# Editing a nanobody against a DUF952 domain-containing protein

Target, a DUF952 domain-containing protein from Cyanophyceae: MLFHIVESTNWAAAKERGMYEPDSLAAEGFIHLSKEQQVSGTVERFYKGRSDLVILEIDPKLLQASLCYDQVPGHGVFPHLYGPLNLEAVVRVWTIDSFFDSLNQHK

Starting nanobody (both chains are numbered sequentially): QVQLVESGGGLVQAGGSLRLSCTASGRTSGILVMAWFRQAPGKERDRVSAIYVAVGSPWYHDSVKGRFTISRDNAKNTVYLQMNSLKPEDTAVYYCAAIVKSESSYTQPEDYWGQGTQVTVSS

Structure prediction before any mutation:
Amino acid sequence: MLFHIVESTNWAAAKERGMYEPDSLAAEGFIHLSKEQQVSGTVERFYKGRSDLVILEIDPKLLQASLCYDQVPGHGVFPHLYGPLNLEAVVRVWTIDSFFDSLNQHK
Amino acid sequence: QVQLVESGGGLVQAGGSLRLSCTASGRTSGILVMAWFRQAPGKERDRVSAIYVAVGSPWYHDSVKGRFTISRDNAKNTVYLQMNSLKPEDTAVYYCAAIVKSESSYTQPEDYWGQGTQVTVSS
Repeated sequence: MLFHIVESTNWAAAKERGMYEPDSLAAEGFIHLSKEQQVSGTVERFYKGRSDLVILEIDPKLLQASLCYDQVPGHGVFPHLYGPLNLEAVVRVWTIDSFFDSLNQHK
Repeated sequence: QVQLVESGGGLVQAGGSLRLSCTASGRTSGILVMAWFRQAPGKERDRVSAIYVAVGSPWYHDSVKGRFTISRDNAKNTVYLQMNSLKPEDTAVYYCAAIVKSESSYTQPEDYWGQGTQVTVSS
């Protein structure tokens, strides 16, 4: 499974539109995704202290846009989605706390 | 290994139209995104429009929505930008760009740029 951290208001707006197309897709040409083990690092680097976030759990087999695993200099290999995220690929939505509680149970 | 060649620029009066073309050659099977950027003298290069190749969906900067249309002819590896209702502030060098999947797994995709085509909109 792949993961994406997003503001809860932006996720609500995407559900109303029927597609998730964040500003970063326009700015960078892709949506930044995370492997499970990368989620904690991403939260620490970019989202520390935030309480208005959800984590999208994404089945990569259901993605419509091109998924590539790209080297990010200094940070390793990350999944990048080159197009909008189709909502059928989102199989679960976590709060930050519920996600990390799930990891602590066994990994 | 991807070459991008723009054409279709020129001088046009405000309210006029132009159609830009960008033809890709070389290793085109790895193209993930094709885009148009523009740069006016002394300004940053700004993204104008893009097309996400796998899904075919377009993106437009707010300043051009409703006036510009991006399209792609997959058979000719060509992207078009139809520019209608042109304004003097649309005056810039327009660049075609492509994001191309690297030949090597787990390497950063490569950005390729055309040499640009001048669009001048007179009042």

None of these binders has been made or assayed, so every structure and binding effect here is a prediction.

## Variant 1: Y52T

Binder Tyr52, in CDR2, rests against target Leu25, Gly83 and Pro84. With Y52T, predicted affinity falls, and the starting design remains the incumbent. The variant cannot be placed reliably on the target; threonine is probably too short to cover the surface that the ring occupies.

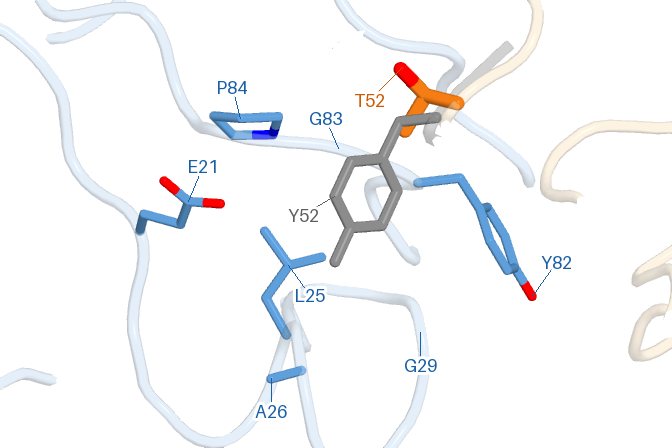
Y52T laid onto the earlier pose, with the old side chain gray, the new one orange, and target residues including Leu25, Gly83 and Pro84 blue. Here and below, any dashes link polar atoms that lie close in one sampled model; only those that persist from model to model count as bonds in the text.

## Variant 2: Y106V

In CDR3, binder Tyr106 touches target Tyr69 and Val77 and forms a backbone-to-backbone hydrogen bond with Gln71. Y106V is predicted to stabilize the complex and is carried forward. Valine only grazes those same residues, so the contacts do not explain the gain.

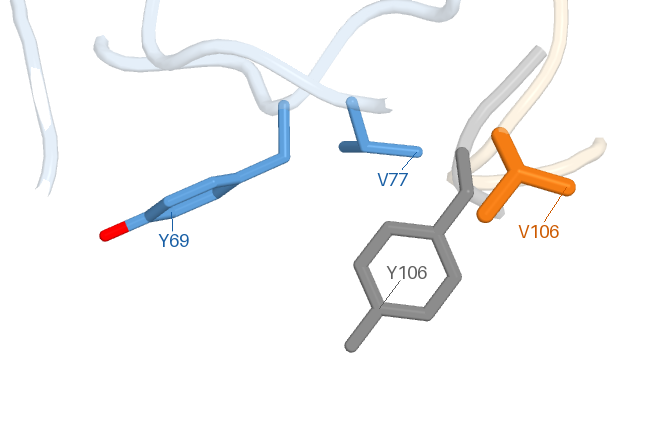
Y106V beside target Tyr69 and Val77.

## Variant 3: A54M, W59Y and I99Y

A54M and W59Y alter CDR2, where Ala54 meets target Ala65 and Ser66, and Trp59 meets target Ala26. I99Y replaces a CDR3 residue lying against target Tyr82. Predicted binding is far weaker, and the incumbent stays. No dependable binding geometry emerges. Crowding by the larger side chains at 54 and 99 is plausible, but no single edit can be blamed.

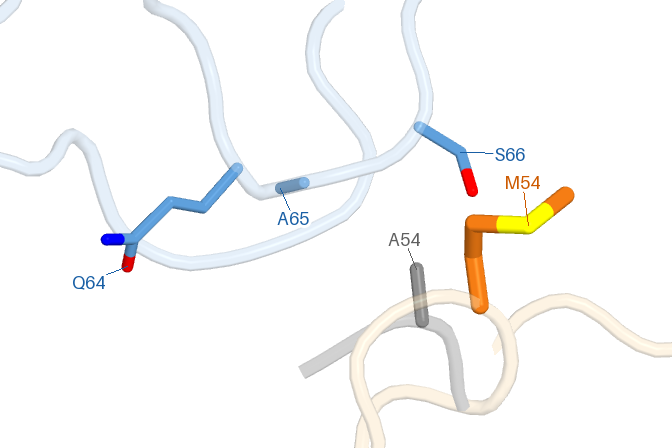
A54M beside target Gln64, Ala65 and Ser66.

## Variant 4: I99L

I99L moves the branch point of the binder side chain that touches target Tyr82. Predicted affinity falls sharply, so isoleucine is kept. Leucine finds no lasting contact and the nanobody shifts, separating binder Val33 from target Tyr82 and binder Gln108 from target Pro73. Since the two residues are isomers, shape seems to matter here beyond hydrophobicity.

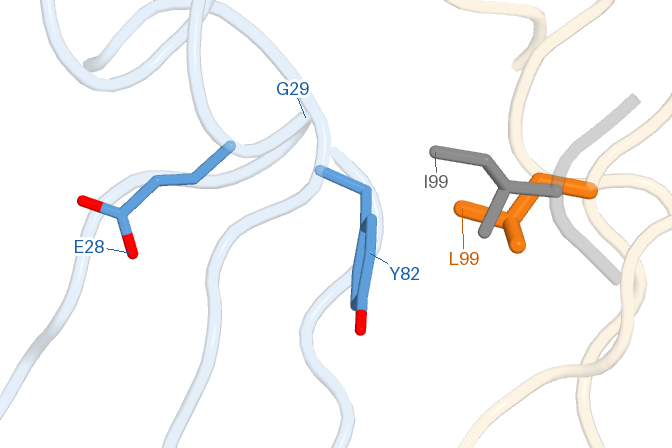
I99L with target Glu28, Gly29 and Tyr82.

## Variant 5: A54G

A54G removes the methyl group of binder Ala54, which sits against target Ala65 and Ser66. Predicted affinity is lower, and alanine stays. Glycine merely brushes Ser66, suggesting a loss of useful packing, perhaps along with a more flexible loop.

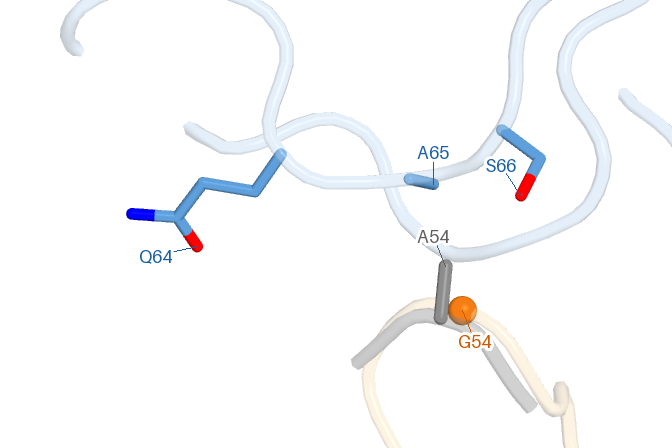
A54G near target Gln64, Ala65 and Ser66.

## Variant 6: V55T

Binder Val55, in CDR2, contacts target Gln64 and Ala65, and V55T swaps one of its methyl groups for a hydroxyl. The edit is predicted to destabilize the complex and is dropped. Threonine keeps both neighbours, although binder Gln108 loses target Pro73. A likely cost is partly burying a polar group without a compensating hydrogen bond.

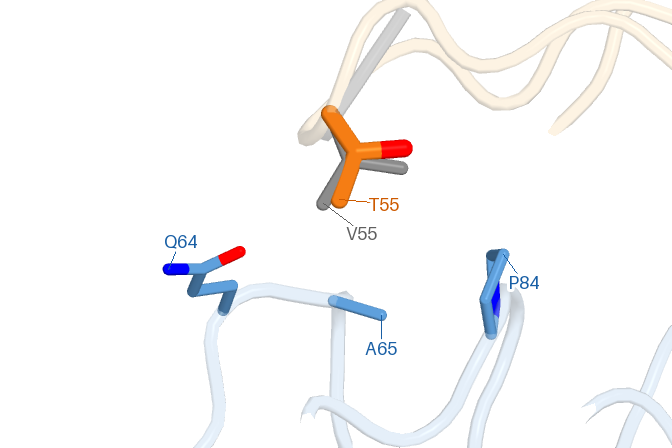
V55T with target Gln64, Ala65 and Pro84.

## Variant 7: L32I

In CDR1, binder Leu32 lies against target Cys68 and Tyr82. L32I makes predicted binding much weaker, leaving the incumbent in place. The variant's position on the target is uncertain. Isoleucine branches closer to the backbone, which may prevent it from fitting as leucine does.

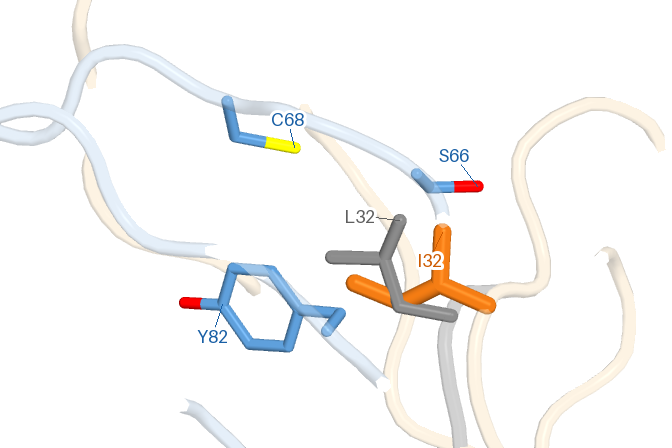
L32I beside target Ser66, Cys68 and Tyr82.

## Variant 8: Y52F

Y52F removes the hydroxyl from the binder ring that touches target Leu25, Gly83 and Pro84. Predicted affinity is essentially unchanged, and the incumbent keeps tyrosine. Phenylalanine preserves those contacts and adds target Gly29 and Tyr82. The ring appears to do the useful work, with the hydroxyl dispensable.

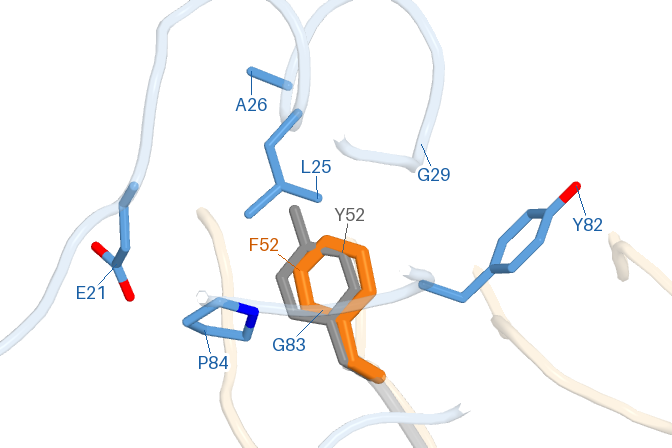
Y52F among target Leu25, Gly29, Tyr82, Gly83 and Pro84.

## Variant 9: Y52W

Y52W enlarges the same binder ring beside target Leu25, Gly83 and Pro84. Predicted affinity rises, and this variant becomes the incumbent.

Tryptophan contacts target Leu25, Gly29, Tyr82 and Gly83 and hydrogen-bonds to the Gly29 backbone. Framework Arg47 of the binder trades its hydrogen bond to target Ala26 for contact with Ala27, while binder Val33 and Ala54 lose target Tyr82 and Ala65, respectively. Phenylalanine also reaches Gly29 and Tyr82 without a gain, so the advantage probably comes from the indole's broader face and its ability to donate a hydrogen bond.

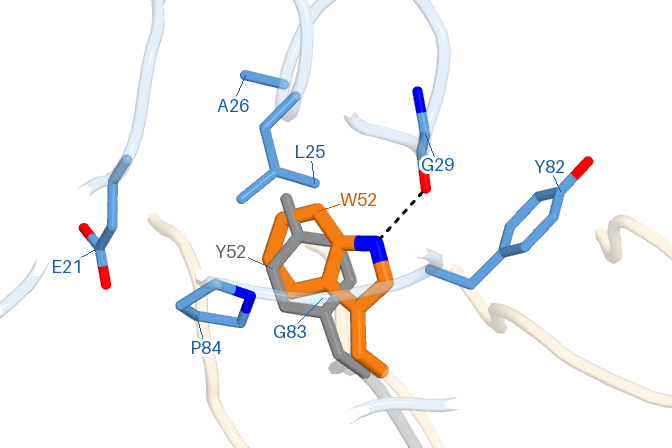
Y52W among target Leu25, Gly29, Tyr82 and Gly83.

## Variant 10: G56N, Q108N and D111L

Q108N shortens a CDR3 side chain that touches target Pro73. G56N in CDR2 and D111L in CDR3 change residues with no persistent target contact. Predicted binding is stronger, and all three edits join the incumbent.

Binder Asn108 settles against target Asp70 and Gln71 and hydrogen-bonds to the Gln71 backbone, while Asn56 and Leu111 still lack lasting contacts. Binder Pro109 gains target Tyr82, and binder Val106 loses target Val77. The new hydrogen bond may help, but indirect effects of the other edits cannot be excluded.

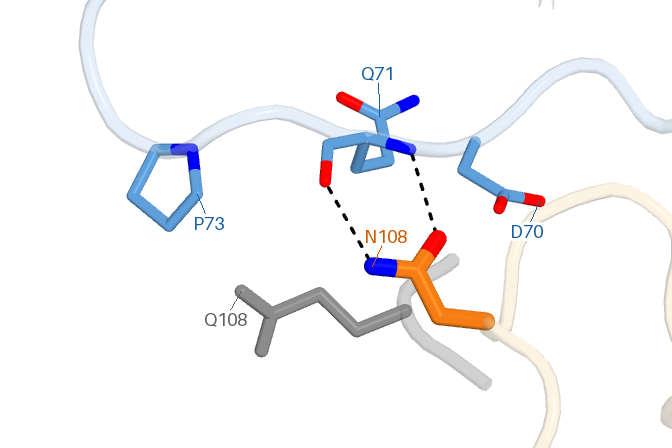
Q108N with target Asp70, Gln71 and Pro73.

## Variant 11: V55H

V55H puts an imidazole ring where binder Val55 meets target Gln64 and Ala65. Predicted affinity is much lower, so valine stays. The modelled complex has no reliable arrangement. Together with the threonine result, this suggests that the site prefers a compact, nonpolar group.

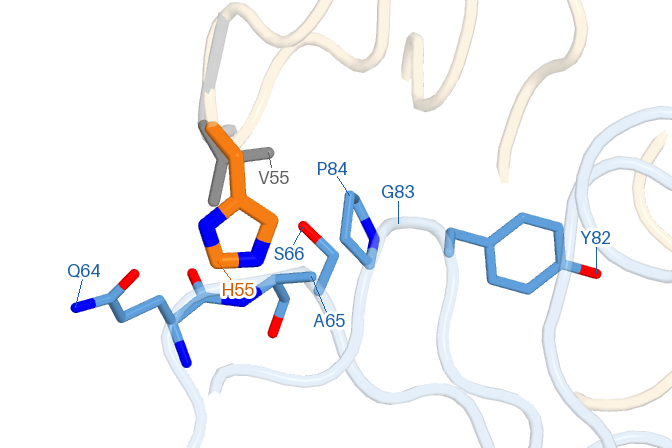
V55H laid onto the earlier pose, near target Gln64, Ala65 and Pro84.

## Variant 12: W59V

Binder Trp59 rests on target Ala26, in a helix. W59V is predicted to destabilize the complex severely and is discarded. No trustworthy placement is found. Valine presumably lacks the reach and surface of the indole, which may also support CDR2 itself.

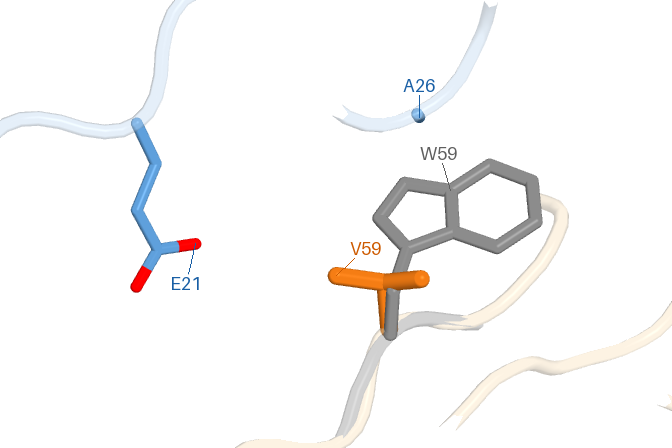
W59V laid onto the earlier pose, with target Glu21 and Ala26.

## Variant 13: L32Q, V55L and S57P

L32Q changes the binder's contact with target Cys68 and Tyr82, V55L its contact with Gln64 and Ala65, and S57P a CDR2 contact with Pro84. Predicted affinity falls steeply, and none is kept. The binding geometry is unresolved. Polarity at 32, bulk at 55 or a constrained backbone at 57 could each contribute.

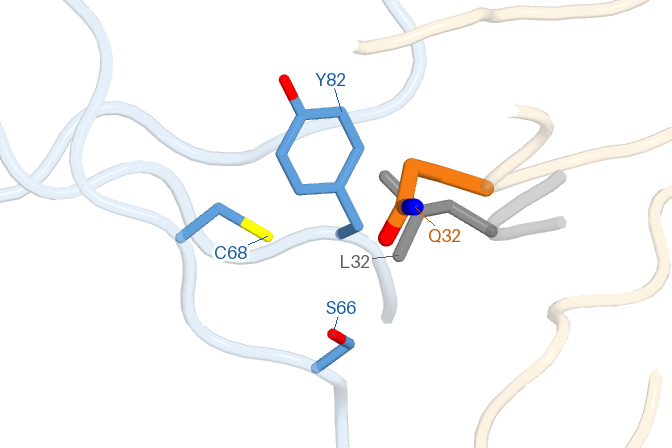
L32Q near target Ser66, Cys68 and Tyr82.

## Variant 14: L32E, V55L and K101R

L32E places a charge beside target Cys68 and Tyr82, and V55L lengthens the side chain facing Gln64 and Ala65. K101R replaces a CDR3 lysine that also touches target Cys68. The incumbent stays, as predicted binding is far weaker. The new contacts cannot be read with confidence. Burying a carboxylate could be costly, though the edits' effects are not separable.

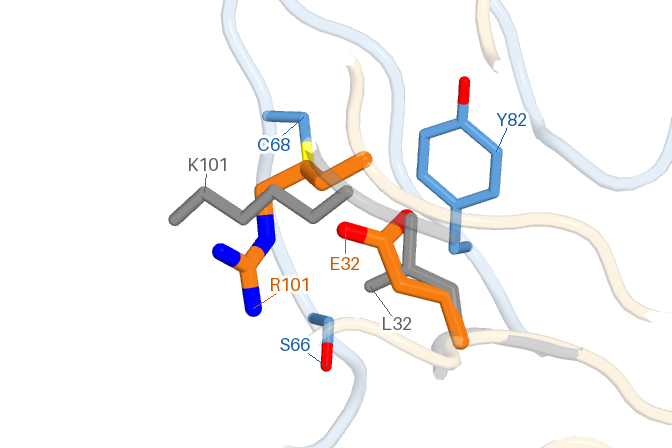
L32E and K101R laid onto the earlier pose, with target Ser66, Cys68 and Tyr82.

## Variant 15: L32Y

L32Y introduces a phenol ring where binder Leu32 meets target Cys68 and Tyr82. Predicted affinity is far lower, and leucine is retained. The nanobody takes no well-defined position, possibly because the rigid ring fits poorly in leucine's space.

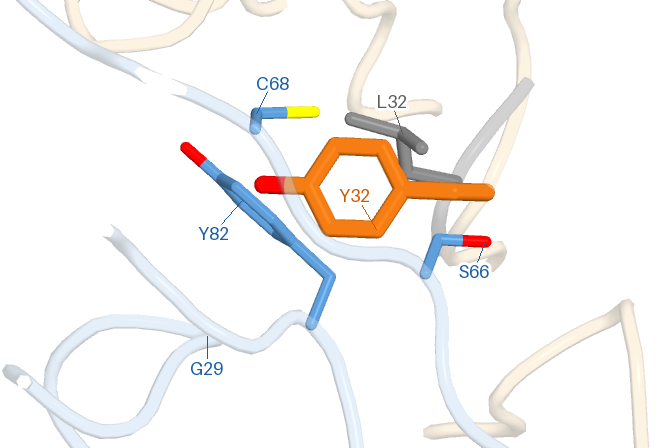
L32Y laid onto the earlier pose, near target Gly29, Ser66, Cys68 and Tyr82.

## Variant 16: L32F

L32F replaces the same binder leucine, next to target Cys68 and Tyr82, with a nonpolar ring. It is predicted to destabilize the complex greatly and is dropped. Phenylalanine keeps both contacts and adds target Ser66, while binder Trp52 gains target Pro84 but loses its packing against Gly29. The extra bulk may disturb the neighbouring fit, again pointing to a preference for leucine's shape.

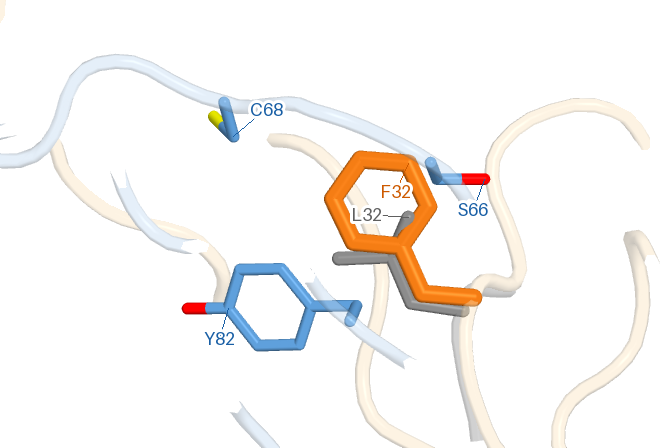
L32F with target Ser66, Cys68 and Tyr82.

## Variant 17: W52F, S102G and N108Q

W52F replaces the indole that touches target Leu25, Ala26, Gly29, Tyr82 and Gly83 and hydrogen-bonds to Gly29. N108Q restores glutamine beside target Asp70 and Gln71, and S102G alters a CDR3 residue without lasting target contact. Predicted affinity falls markedly, so the incumbent stands.

Binder Phe52 covers a similar patch but lacks the hydrogen bond. Binder Gln108 keeps the bond to target Gln71, exchanging Asp70 for Pro73. Target Tyr82 loses binder Pro109 and regains Val33, while binder Ala54 meets target Ser66. Losing the indole is a plausible cause, given the single edits at 52, but this variant does not isolate it.

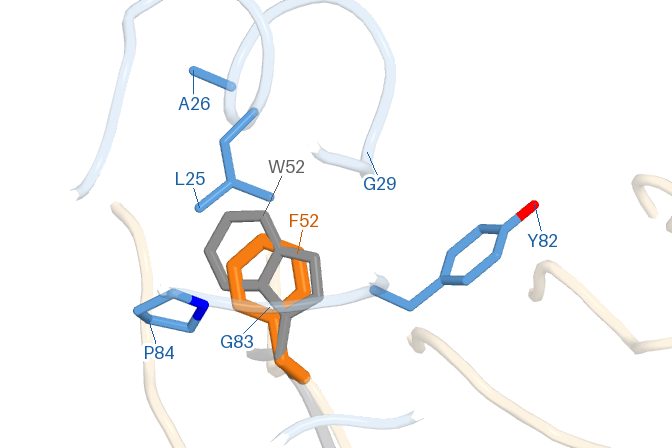
W52F among target Leu25, Gly29, Tyr82, Gly83 and Pro84.

## The resulting design

The best design carries Y52W, G56N, Y106V, Q108N and D111L. Its predicted affinity is far higher than that of the start, and its interface is modelled with confidence.

Final sequence: QVQLVESGGGLVQAGGSLRLSCTASGRTSGILVMAWFRQAPGKERDRVSAIWVAVNSPWYHDSVKGRFTISRDNAKNTVYLQMNSLKPEDTAVYYCAAIVKSESSVTNPELYWGQGTQVTVSS

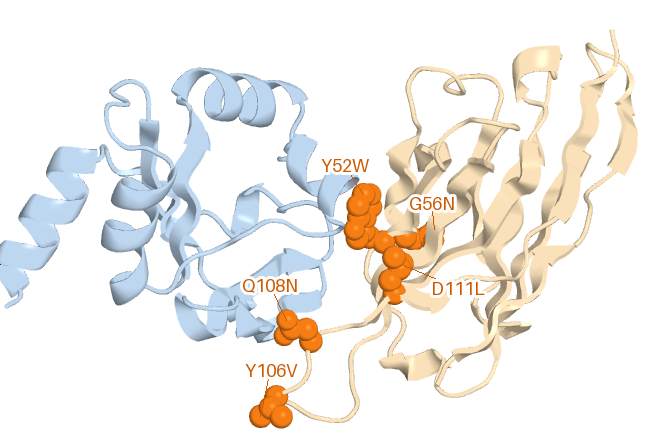
The whole final complex, with the target pale blue, the binder pale orange and side chains that differ from the start as orange spheres.

## What this target wants from a binder

The predictions favor closely fitted hydrophobic side chains around target Tyr82: binder Leu32, Trp52, Ile99 and Pro109. Position 52 prefers an aromatic ring, best of all tryptophan with its hydrogen bond to the target Gly29 backbone. Elsewhere in CDR2, they favor alanine at 54, compact nonpolar valine at 55 and a large tryptophan at 59.

In CDR3, valine is preferred to tyrosine at 106, and Asn108, bonded to the target Gln71 backbone, is favored in combination with Asn56 and Leu111. Binder Arg47 hydrogen-bonds to the backbone of target Ala26 and Ala27, while binder Ser57 and Lys101 touch target Pro84 and Cys68, respectively; their individual value is untested.

The predictions argue against shrinking 52, 54 or 59, adding polarity at 55, or placing a ring at 32. Even exchanging leucine and isoleucine at 32 or 99 carries a large predicted cost.